User: What chemical problem does this site on a Sphingomonadales STAS domain-containing protein pose for an antibody Fv?

Target: MVVVFGESANIRAIEGIRTTLLEAFQLHDDLELDVSQVAEADLSFLQLIEAARKFAATEGKRIRLTAPATASLAALLDRAGILAGDPAGIDDFWLKGDVQ

Starting Fv: VH: QVQLQQSGAELVRPGASVTLSCKASGYSSGFPSIHWVKQTPVHGLEWIGTIRLETLILAYNQKFKGKAILTAGKSSSTAYMELRSLTSEDSAVYYCTGKKGDYVYWGQGTLVTVSA VL: DVVMTQTPLSLPVSLGDQASISCRSSQSHLRSNLLPYLHWYLQKPGQSPNLLIYKVSIRASGVPDRFSGSGSGTDFTLKISRVEAEDLGVYFCSQMLESLGTFGGGTKLEIK

Co-folded model of the target and the binder:
């Protein structure tokens, strides 16, 4: 199943995002996330996606991006210190949009 | 009271696209999520996807990824579904649904007939 | 992925009979997050589906008390104590969440 985020993936949208991800994991084993439309994001969004990655791993479920993070998201990830050179495949999740 | 008013029946040719609408009324502020559902005799009711009108967050059934495109007009409280590259398998009744509290409300359905 | 399976697919009855329709989830709901979202609908001929029972067992407004829902875990049941002509049609179970939904395949209640 695919979740598509709107232009503003920030604290104002976070409850809708959280609800959608929780419900998706209740019904599906595979989630694709489309961040291609995201123009504004903040740390709350990044932390929620990282929490979803950890939850998916715990439940034996899969989560991936449909395409690599946009330049604005990559810059935010870098400023937040999340892209710190391969802690548990985090760089591959965000930056490569795994085609495999 | 809550009402979901859907657009009228569509007769279309293979390869074309069509856009269906669902206008929500009777909600207070804080617009609902609108679900789209396909009904055929063969598959029964199939969930296509959902749009959250307030945030425009979308969720799609993988089966309908690329076939259906969900959008909304927030100020008009109207959800839209575009069905692309139509084939005879897209001939169906399409419903929108939405929740208010614990109740689920259904639109009247839109018949789409794809005919060569 | 969660699949909702209804049985029977067709249920022929005489008026006044008791009817029972089963809905089974492919995943255990012992984590219990999905029970509040299990609903039943009746679709009469030529109509859209209408809510009949929500949250497993609560009748929607205007639904007669001859309809009852029950169940827990993965198994859910809709019962009609005395079938009337207006009860004929297709019954669906579903889990309708805020952002997602899934449906059973339907059970047609029809006259013998």
């Amino acid at each position: 199943m695919v979740v598509v985020f709107g232009e503003s993936a920030n604290i104002r949208a976070i409850e809708g995002i959280r609800t959608t991800l929780l419900e998706a994991f209740q019904l599906h084993d595979d989630l694709e996330l489309d961040v291609s439309q995201v123009a504004e994001a903040d740390l709350s969004f990044l932390q929620l996606i990282e929490a979803a990655r950890k939850f998916a791993a715990t439940e034996g479920k899969r989560i991936r991006l449909t395409a690599p993070a946009t330049a604005s998201l990559a810059a935010l990830l870098d400023r937040a210190g999340i892209l710190a050179g391969d802690p548990a495949g985090i760089d591959d999740f965000w930056l490569k949009g795994d085609v495999q | 009271q809550v009402q979901l008013q859907q657009s009228g029946a569509e007769l279309v040719r293979p390869g074309a696209s069509v856009t269906l609408s669902c206008k929500a009324s009777g909600y207070s502020s804080g617009f609902p999520s609108i679900h789209w559902v396909k009904q055929t005799p063969v598959h029964g009711l199939e969930w296509i996807g959902t749009i959250r009108l307030e945030t425009l967050i979308l969720a799609y059934n993988q089966k309908f990824k690329g076939k259906a495109i969900l959008t909304a007009g927030k100020s008009s409280s109207t959800a839209y579904m575009e069905l692309r590259s139509l084939t005879s398998e897209d001939s169906a009744v399409y419903y929108c649904t939405g929740k208010k509290g614990d109740y689920v409300y259904w639109g009247q359905g839109t018949l789409v007939t794809v005919s060569a | 992925d969660v699949v909702m399976t209804q049985t029977p697919l067709s249920l022929p009855v005489s008026l006044g009979d008791q009817a029972s329709i089963s809905c089974r989830s492919s995943q255990s709901h012992l984590r219990s997050n999905l029970l509040p979202y299990l609903h039943w609908y009746l679709q009469k001929p030529g109509q859209s589906p209408n809510l009949l029972i929500y949250k497993v067992s609560i009748r929607a407004s205007g639904v007669p008390d001859r309809f009852s829902g029950s169940g827990s875990g993965t198994d859910f049941t809709l019962k009609i104590s005395r079938v009337e002509a207006e009860d004929l049609g297709v019954y669906f179970c579903s889990q309708m969440l805020e952002s997602l939904g899934t449906f059973g395949g339907g059970t047609k209640l029809e006259i013998k």

Reply: The site combines a strand, whose backbone offers hydrogen bonds, with a helix that mixes nonpolar and acidic side chains. A binder must cover the greasy parts without stranding polar groups away from water. All structures and binding effects here come from computation, not experiment.

HC and LC mark the binder's heavy and light chains, each numbered sequentially. Every candidate is compared with the parent sequence, the best design so far.

User: Take HC Ile57Trp, HC Leu58Val and LC Gln27His. Ile57 rests on target Gly16, Ile17 and Thr20, Leu58 packs and pairs backbones with target Val4, and Gln27 grazes target Gln26. Would this candidate beat the parent sequence?

Reply: Probably not; it is predicted to fall short. Trp57 trades target Gly16 and Thr20 for Phe5, Gly6, Ala13 and a hydrogen bond to the Ser8 backbone. Val58 keeps only the backbone bond, and His27 stays marginal. The bulky indole may fit poorly, but its effect is not isolated.

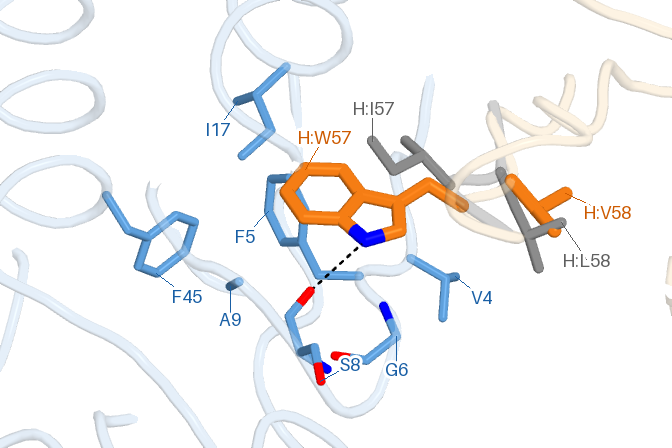
HC Ile57Trp and Leu58Val near target Val4, Phe5, Ser8 and Ile17, with old side chains gray, new ones orange and target residues blue. Throughout, dashed lines are the polar contacts of just the one model drawn; the text goes by what most predictions agree on, which may be fewer bonds.

User: LC Arg31 forms a salt bridge with target Glu59. What is the effect of LC Arg31Lys?

Reply: Neutral, by prediction, so arginine stays. Lysine holds no lasting contact, which suggests the bridge contributes little.

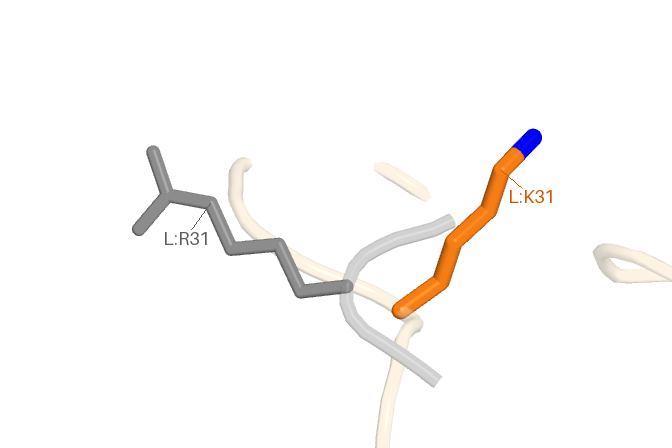
LC Arg31Lys, with the old binder overlaid on the new pose.

User: Do HC Ile57Lys, LC Leu34Met and LC Leu100Phe bring stronger binding? Ile57 lies on the target helix, Leu34 on target Gln26, and Leu100 among target Met1, Glu23, Ala24 and Leu27.

Reply: No, predicted binding weakens greatly. No reliable pose emerges, so new contacts cannot be read. A charge on a nonpolar patch or a ring in a tight space could each be responsible.

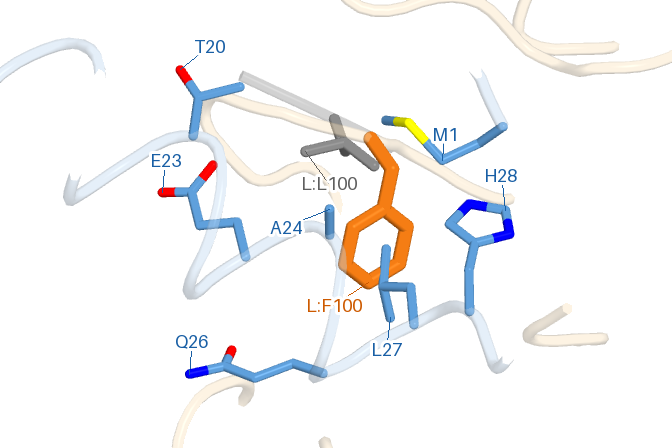
LC Leu100Phe overlaid on the earlier pose, near target Met1, Glu23, Ala24 and Leu27.

User: Would LC Leu100Lys alone, in that same pocket, make the binder better?

Reply: Probably not; it looks far worse, again without a trustworthy pose. The likely reason is that this largely nonpolar pocket cannot repay the cost of stripping water from a charged amine.

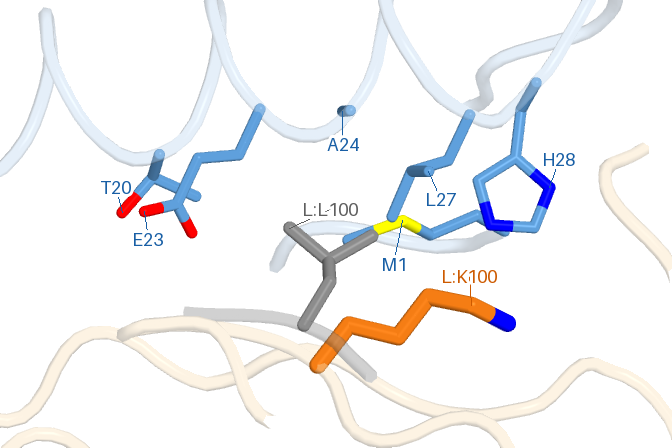
LC Leu100Lys beside target Met1, Glu23, Ala24 and Leu27.

User: What does HC Leu58Val alone do to the strength of the complex, given leucine's packing and backbone bond with target Val4?

Reply: It is predicted to strengthen it, and Val58 joins the parent sequence. The backbone bond persists while the packing goes, so contacts do not explain the gain. Perhaps beta-branched valine favors the extended backbone that strand pairing needs. This also points to the other mutations as the trouble in the first candidate.

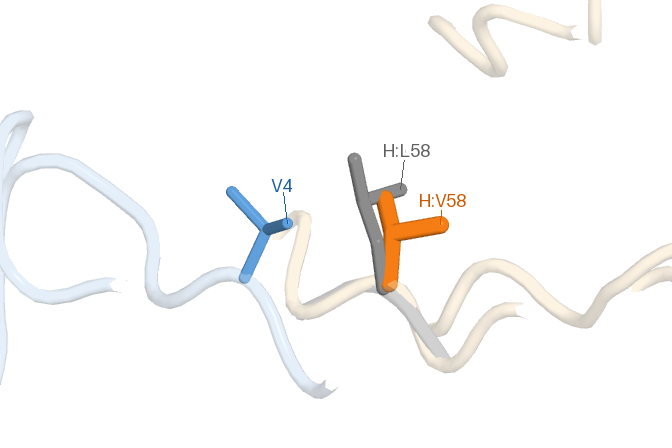
HC Leu58Val beside target Val4.

User: Do HC Arg52Tyr, LC Ser32His and LC Leu97Glu weaken binding? Arg52 touches target Gly16, Ser32 brushes target Gln26, and Leu97 covers target Glu23 and Leu27.

Reply: Yes, sharply, in the prediction. Tyr52 meets target Thr20, His32 has no stable partner, and the LC Arg31 salt bridge disappears. Glu97 leaves target Leu27 and sits against Glu23. Repulsion between the acids is plausible, though the mutations cannot be separated.

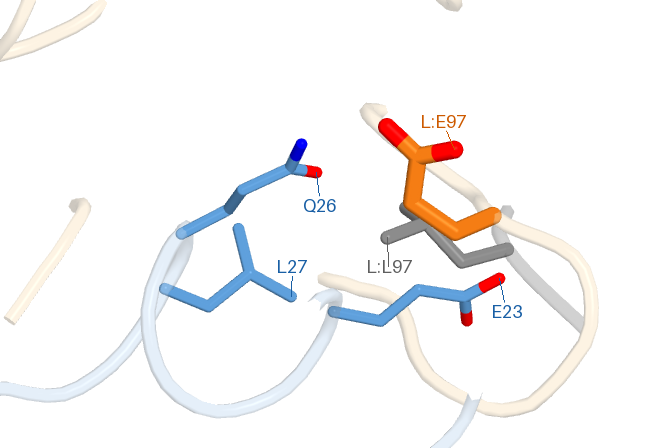
LC Leu97Glu near target Glu23, Gln26 and Leu27.

User: If LC Leu97Ser were built, replacing that same leucine, would it outperform the parent sequence?

Reply: Probably not; it is expected to bind less well. Serine hydrogen-bonds to target Glu23 but loses Leu27. Nonpolar coverage seems worth more here than an added polar bond.

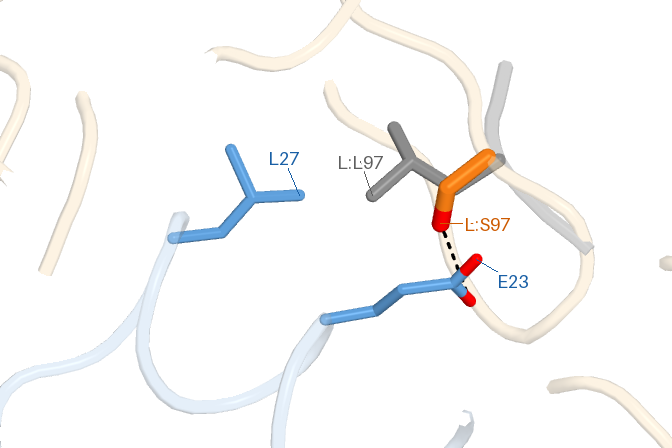
LC Leu97Ser with target Glu23 and Leu27.

User: HC Ala59 only skims target Met1, Val2, Val3 and Thr20. What is the effect of HC Ala59Trp?

Reply: Strongly negative, as modelled. Tryptophan presses on target Met1, Val3 and Thr20, while LC Asp1 loses its hydrogen bond to the target Asp29 backbone. Bulk beside the paired strands may shift how the whole Fv sits.

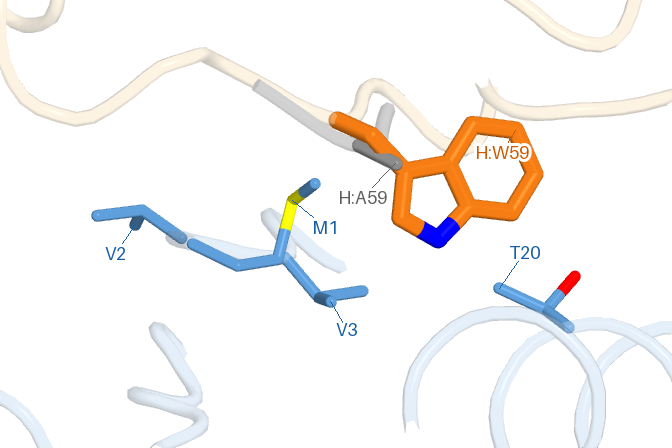
HC Ala59Trp with target Met1, Val2, Val3 and Thr20.

User: HC Ser33 makes no consistent target contact. Does HC Ser33Ala tighten binding?

Reply: No; computed binding about matches the parent sequence, which stays. Alanine has no partner either. The LC Arg31 salt bridge drops out, again at no evident cost.

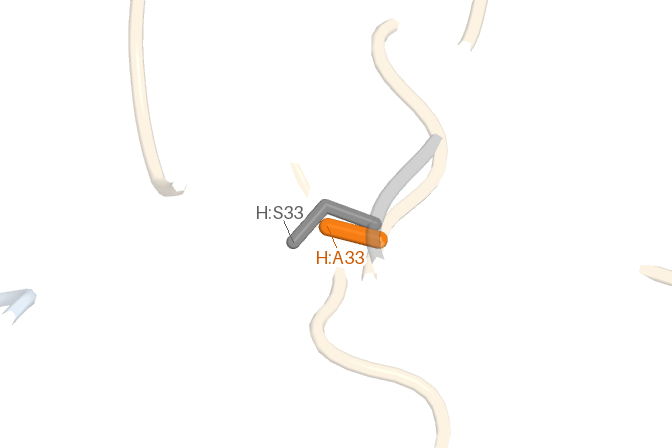
HC Ser33Ala, with no target residue near enough to draw.

User: Would LC Leu34Tyr, replacing the leucine against target Gln26, improve the binder?

Reply: Probably not; it looks unchanged, and leucine is retained. Tyrosine only brushes target Leu22 and Gln26, suggesting a tolerant position at the rim.

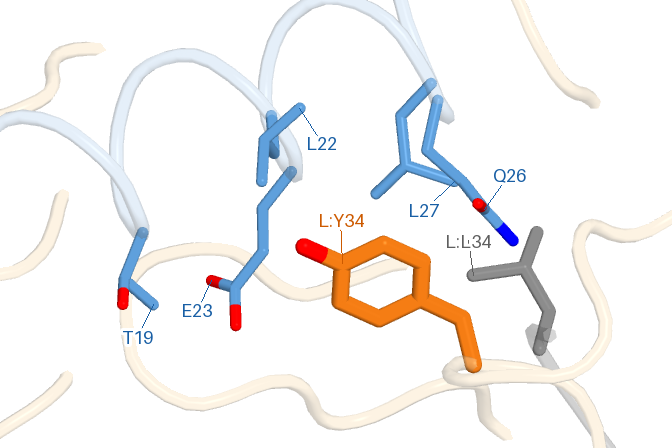
LC Leu34Tyr near target Leu22 and Gln26.

User: What do LC Leu34His, Leu97Tyr and Leu100Tyr do to the complex? On the target, Leu34 meets Gln26, Leu97 meets Glu23 and Leu27, and Leu100 meets Met1, Glu23 and Ala24.

Reply: They are predicted to weaken it severely. His34 disengages, Tyr97 keeps leucine's partners, and Tyr100 touches target Met1 and Leu27 but leaves Glu23 and Ala24. LC Asp1 and Val2 lose hydrogen bonds to the target backbone. The rings may be too large to seat, pushing the LC terminus away.

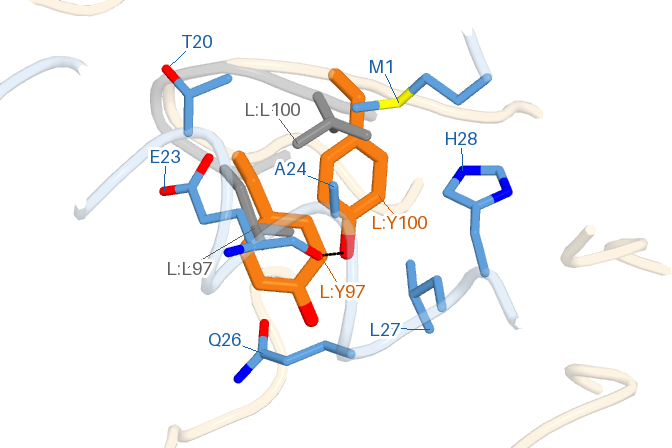
LC Leu100Tyr and Leu97Tyr near target Met1, Glu23, Ala24 and Leu27.

User: Does HC Arg52Ser, removing the arginine lying on target Gly16, weaken binding?

Reply: Yes, it is predicted to. Serine makes no lasting contact. Glycine leaves the helix surface open, and reaching it probably takes a long side chain.

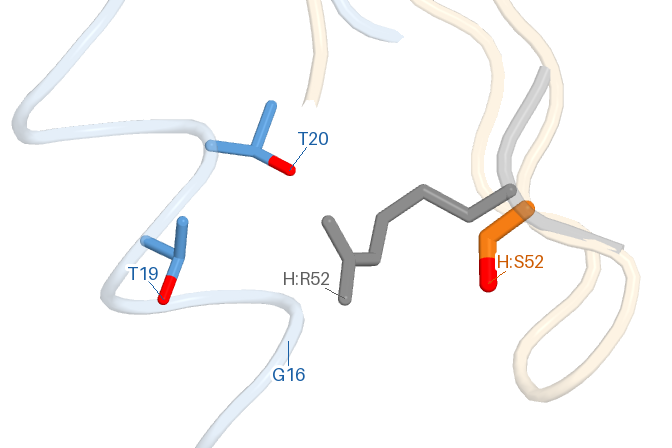
HC Arg52Ser near target Gly16, Thr19 and Thr20.

User: Consider HC Thr55Ser, LC Met96Phe and LC Leu100Val. Thr55 touches target Ala13, Met96 has no regular target partner, and Leu100 sits against target Met1, Glu23 and Ala24. Would this candidate beat the parent sequence?

Reply: Most likely, yes; predicted binding improves, and all three carry forward. Ser55 only grazes target Gly6 and Ala13, and Phe96 stays out of contact. Val100 keeps leucine's partners and adds target Leu27, while HC Ile57 regains target Thr20 and LC Leu97 reaches target Gln26. A smaller pocket residue may let the helix settle closer, but no single mutation can take the credit.

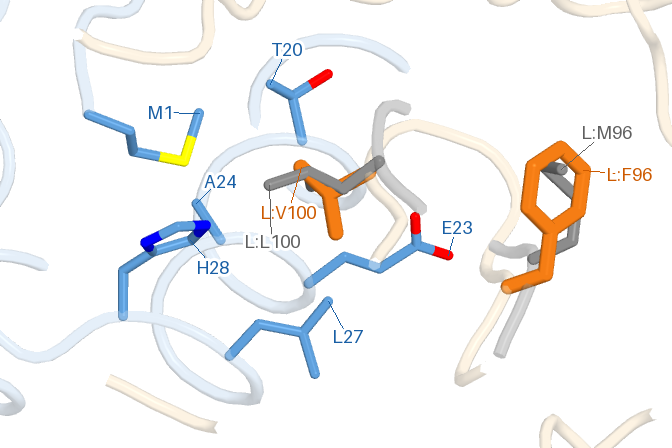
LC Leu100Val and Met96Phe with target Met1, Glu23, Ala24 and Leu27.

User: What is the effect of HC Ala59Ile, LC Tyr37Lys and LC Val100Ile? Ala59 skims the target strand and Thr20, Tyr37 has no firm target contact, and Val100 occupies the pocket.

Reply: Negative, by prediction. Ile59 packs against target Met1, Val3 and Thr20, Lys37 finds no partner, and Ile100 keeps the pocket contacts, adding a backbone hydrogen bond to target Glu23. However, HC Ile57 loses target Gly16 and Thr20. Bulk at HC position 59 is a suspect, given the tryptophan result.

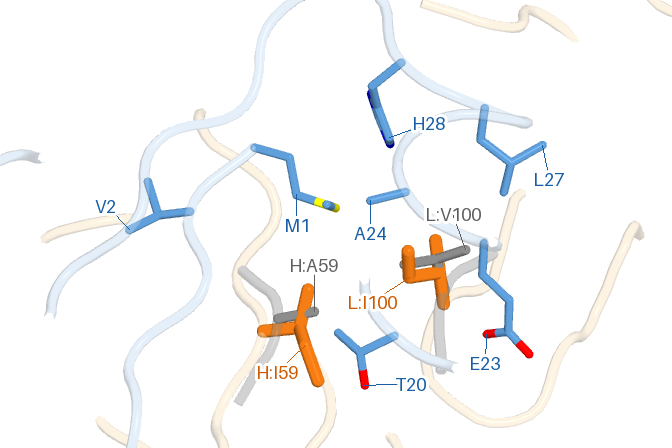
LC Val100Ile and HC Ala59Ile near target Met1, Thr20, Glu23 and Leu27.

User: Do HC Val58Pro, HC Ala59Val and LC Ser32Ala give stronger binding? Val58 pairs with target Val4, Ala59 lightly touches that strand, and Ser32 now hydrogen-bonds to target Gln26.

Reply: No, modelled binding is much weaker. Pro58 packs against target Val4 and keeps a backbone bond, but Ala32 loses serine's hydrogen bond. Val59 meets target Met1, Val3 and Thr20, and HC Ile57 again loses target Gly16 and Thr20. Crowding may contribute, as may proline, which lacks an amide hydrogen and suits strands poorly.

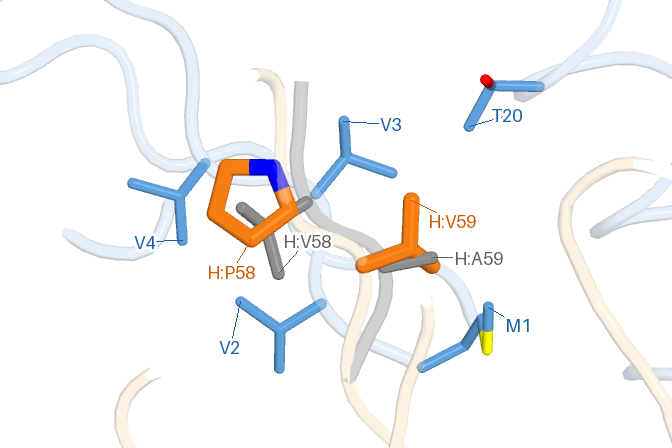
HC Ala59Val and Val58Pro with target Met1, Val3, Val4 and Thr20.

User: Which design comes out best, and what does this target want from a binder?

Reply: The best carries HC Thr55Ser, HC Leu58Val, LC Met96Phe and LC Leu100Val, and is predicted to bind far better than the starting Fv.

Final Fv: VH: QVQLQQSGAELVRPGASVTLSCKASGYSSGFPSIHWVKQTPVHGLEWIGTIRLESLIVAYNQKFKGKAILTAGKSSSTAYMELRSLTSEDSAVYYCTGKKGDYVYWGQGTLVTVSA VL: DVVMTQTPLSLPVSLGDQASISCRSSQSHLRSNLLPYLHWYLQKPGQSPNLLIYKVSIRASGVPDRFSGSGSGTDFTLKISRVEAEDLGVYFCSQFLESVGTFGGGTKLEIK

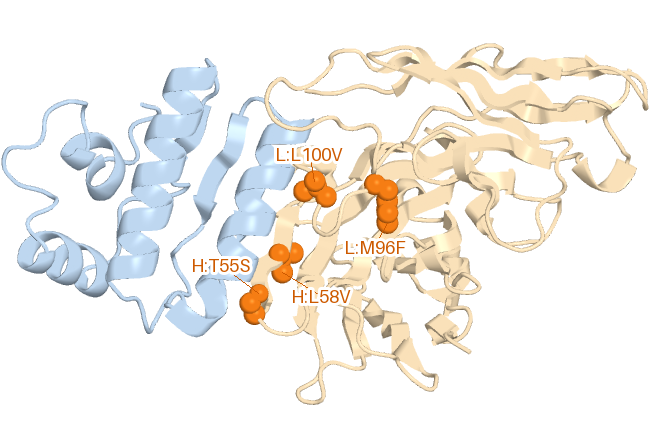
The final complex, with the target pale blue, the binder pale orange and mutated side chains as orange spheres.

The predictions favor backbone pairing of HC Val58 and Tyr60 with target Val4 and Val2, with valine preferred over leucine at HC position 58 and a small alanine at 59. Along the target helix, they favor the reach of HC Arg52 and aliphatic packing from HC Ile57, LC Leu97 and a compact LC Val100. LC Ser99 hydrogen-bonds to target Thr20 and Glu23, and LC Asp1 and Val2 hold the helix end and the following loop, though these positions are not varied. The LC Arg31 salt bridge and LC Leu34 packing appear dispensable.

They disfavor lysine at LC position 100, serine at LC 97 or HC 52, and tryptophan at HC 59. Less certainly, since the evidence comes from combined mutations, they also disfavor aromatic rings at LC 100, an acid at LC 97 and even modest enlargement of HC Ala59. A close fit appears to matter more here than added contacts.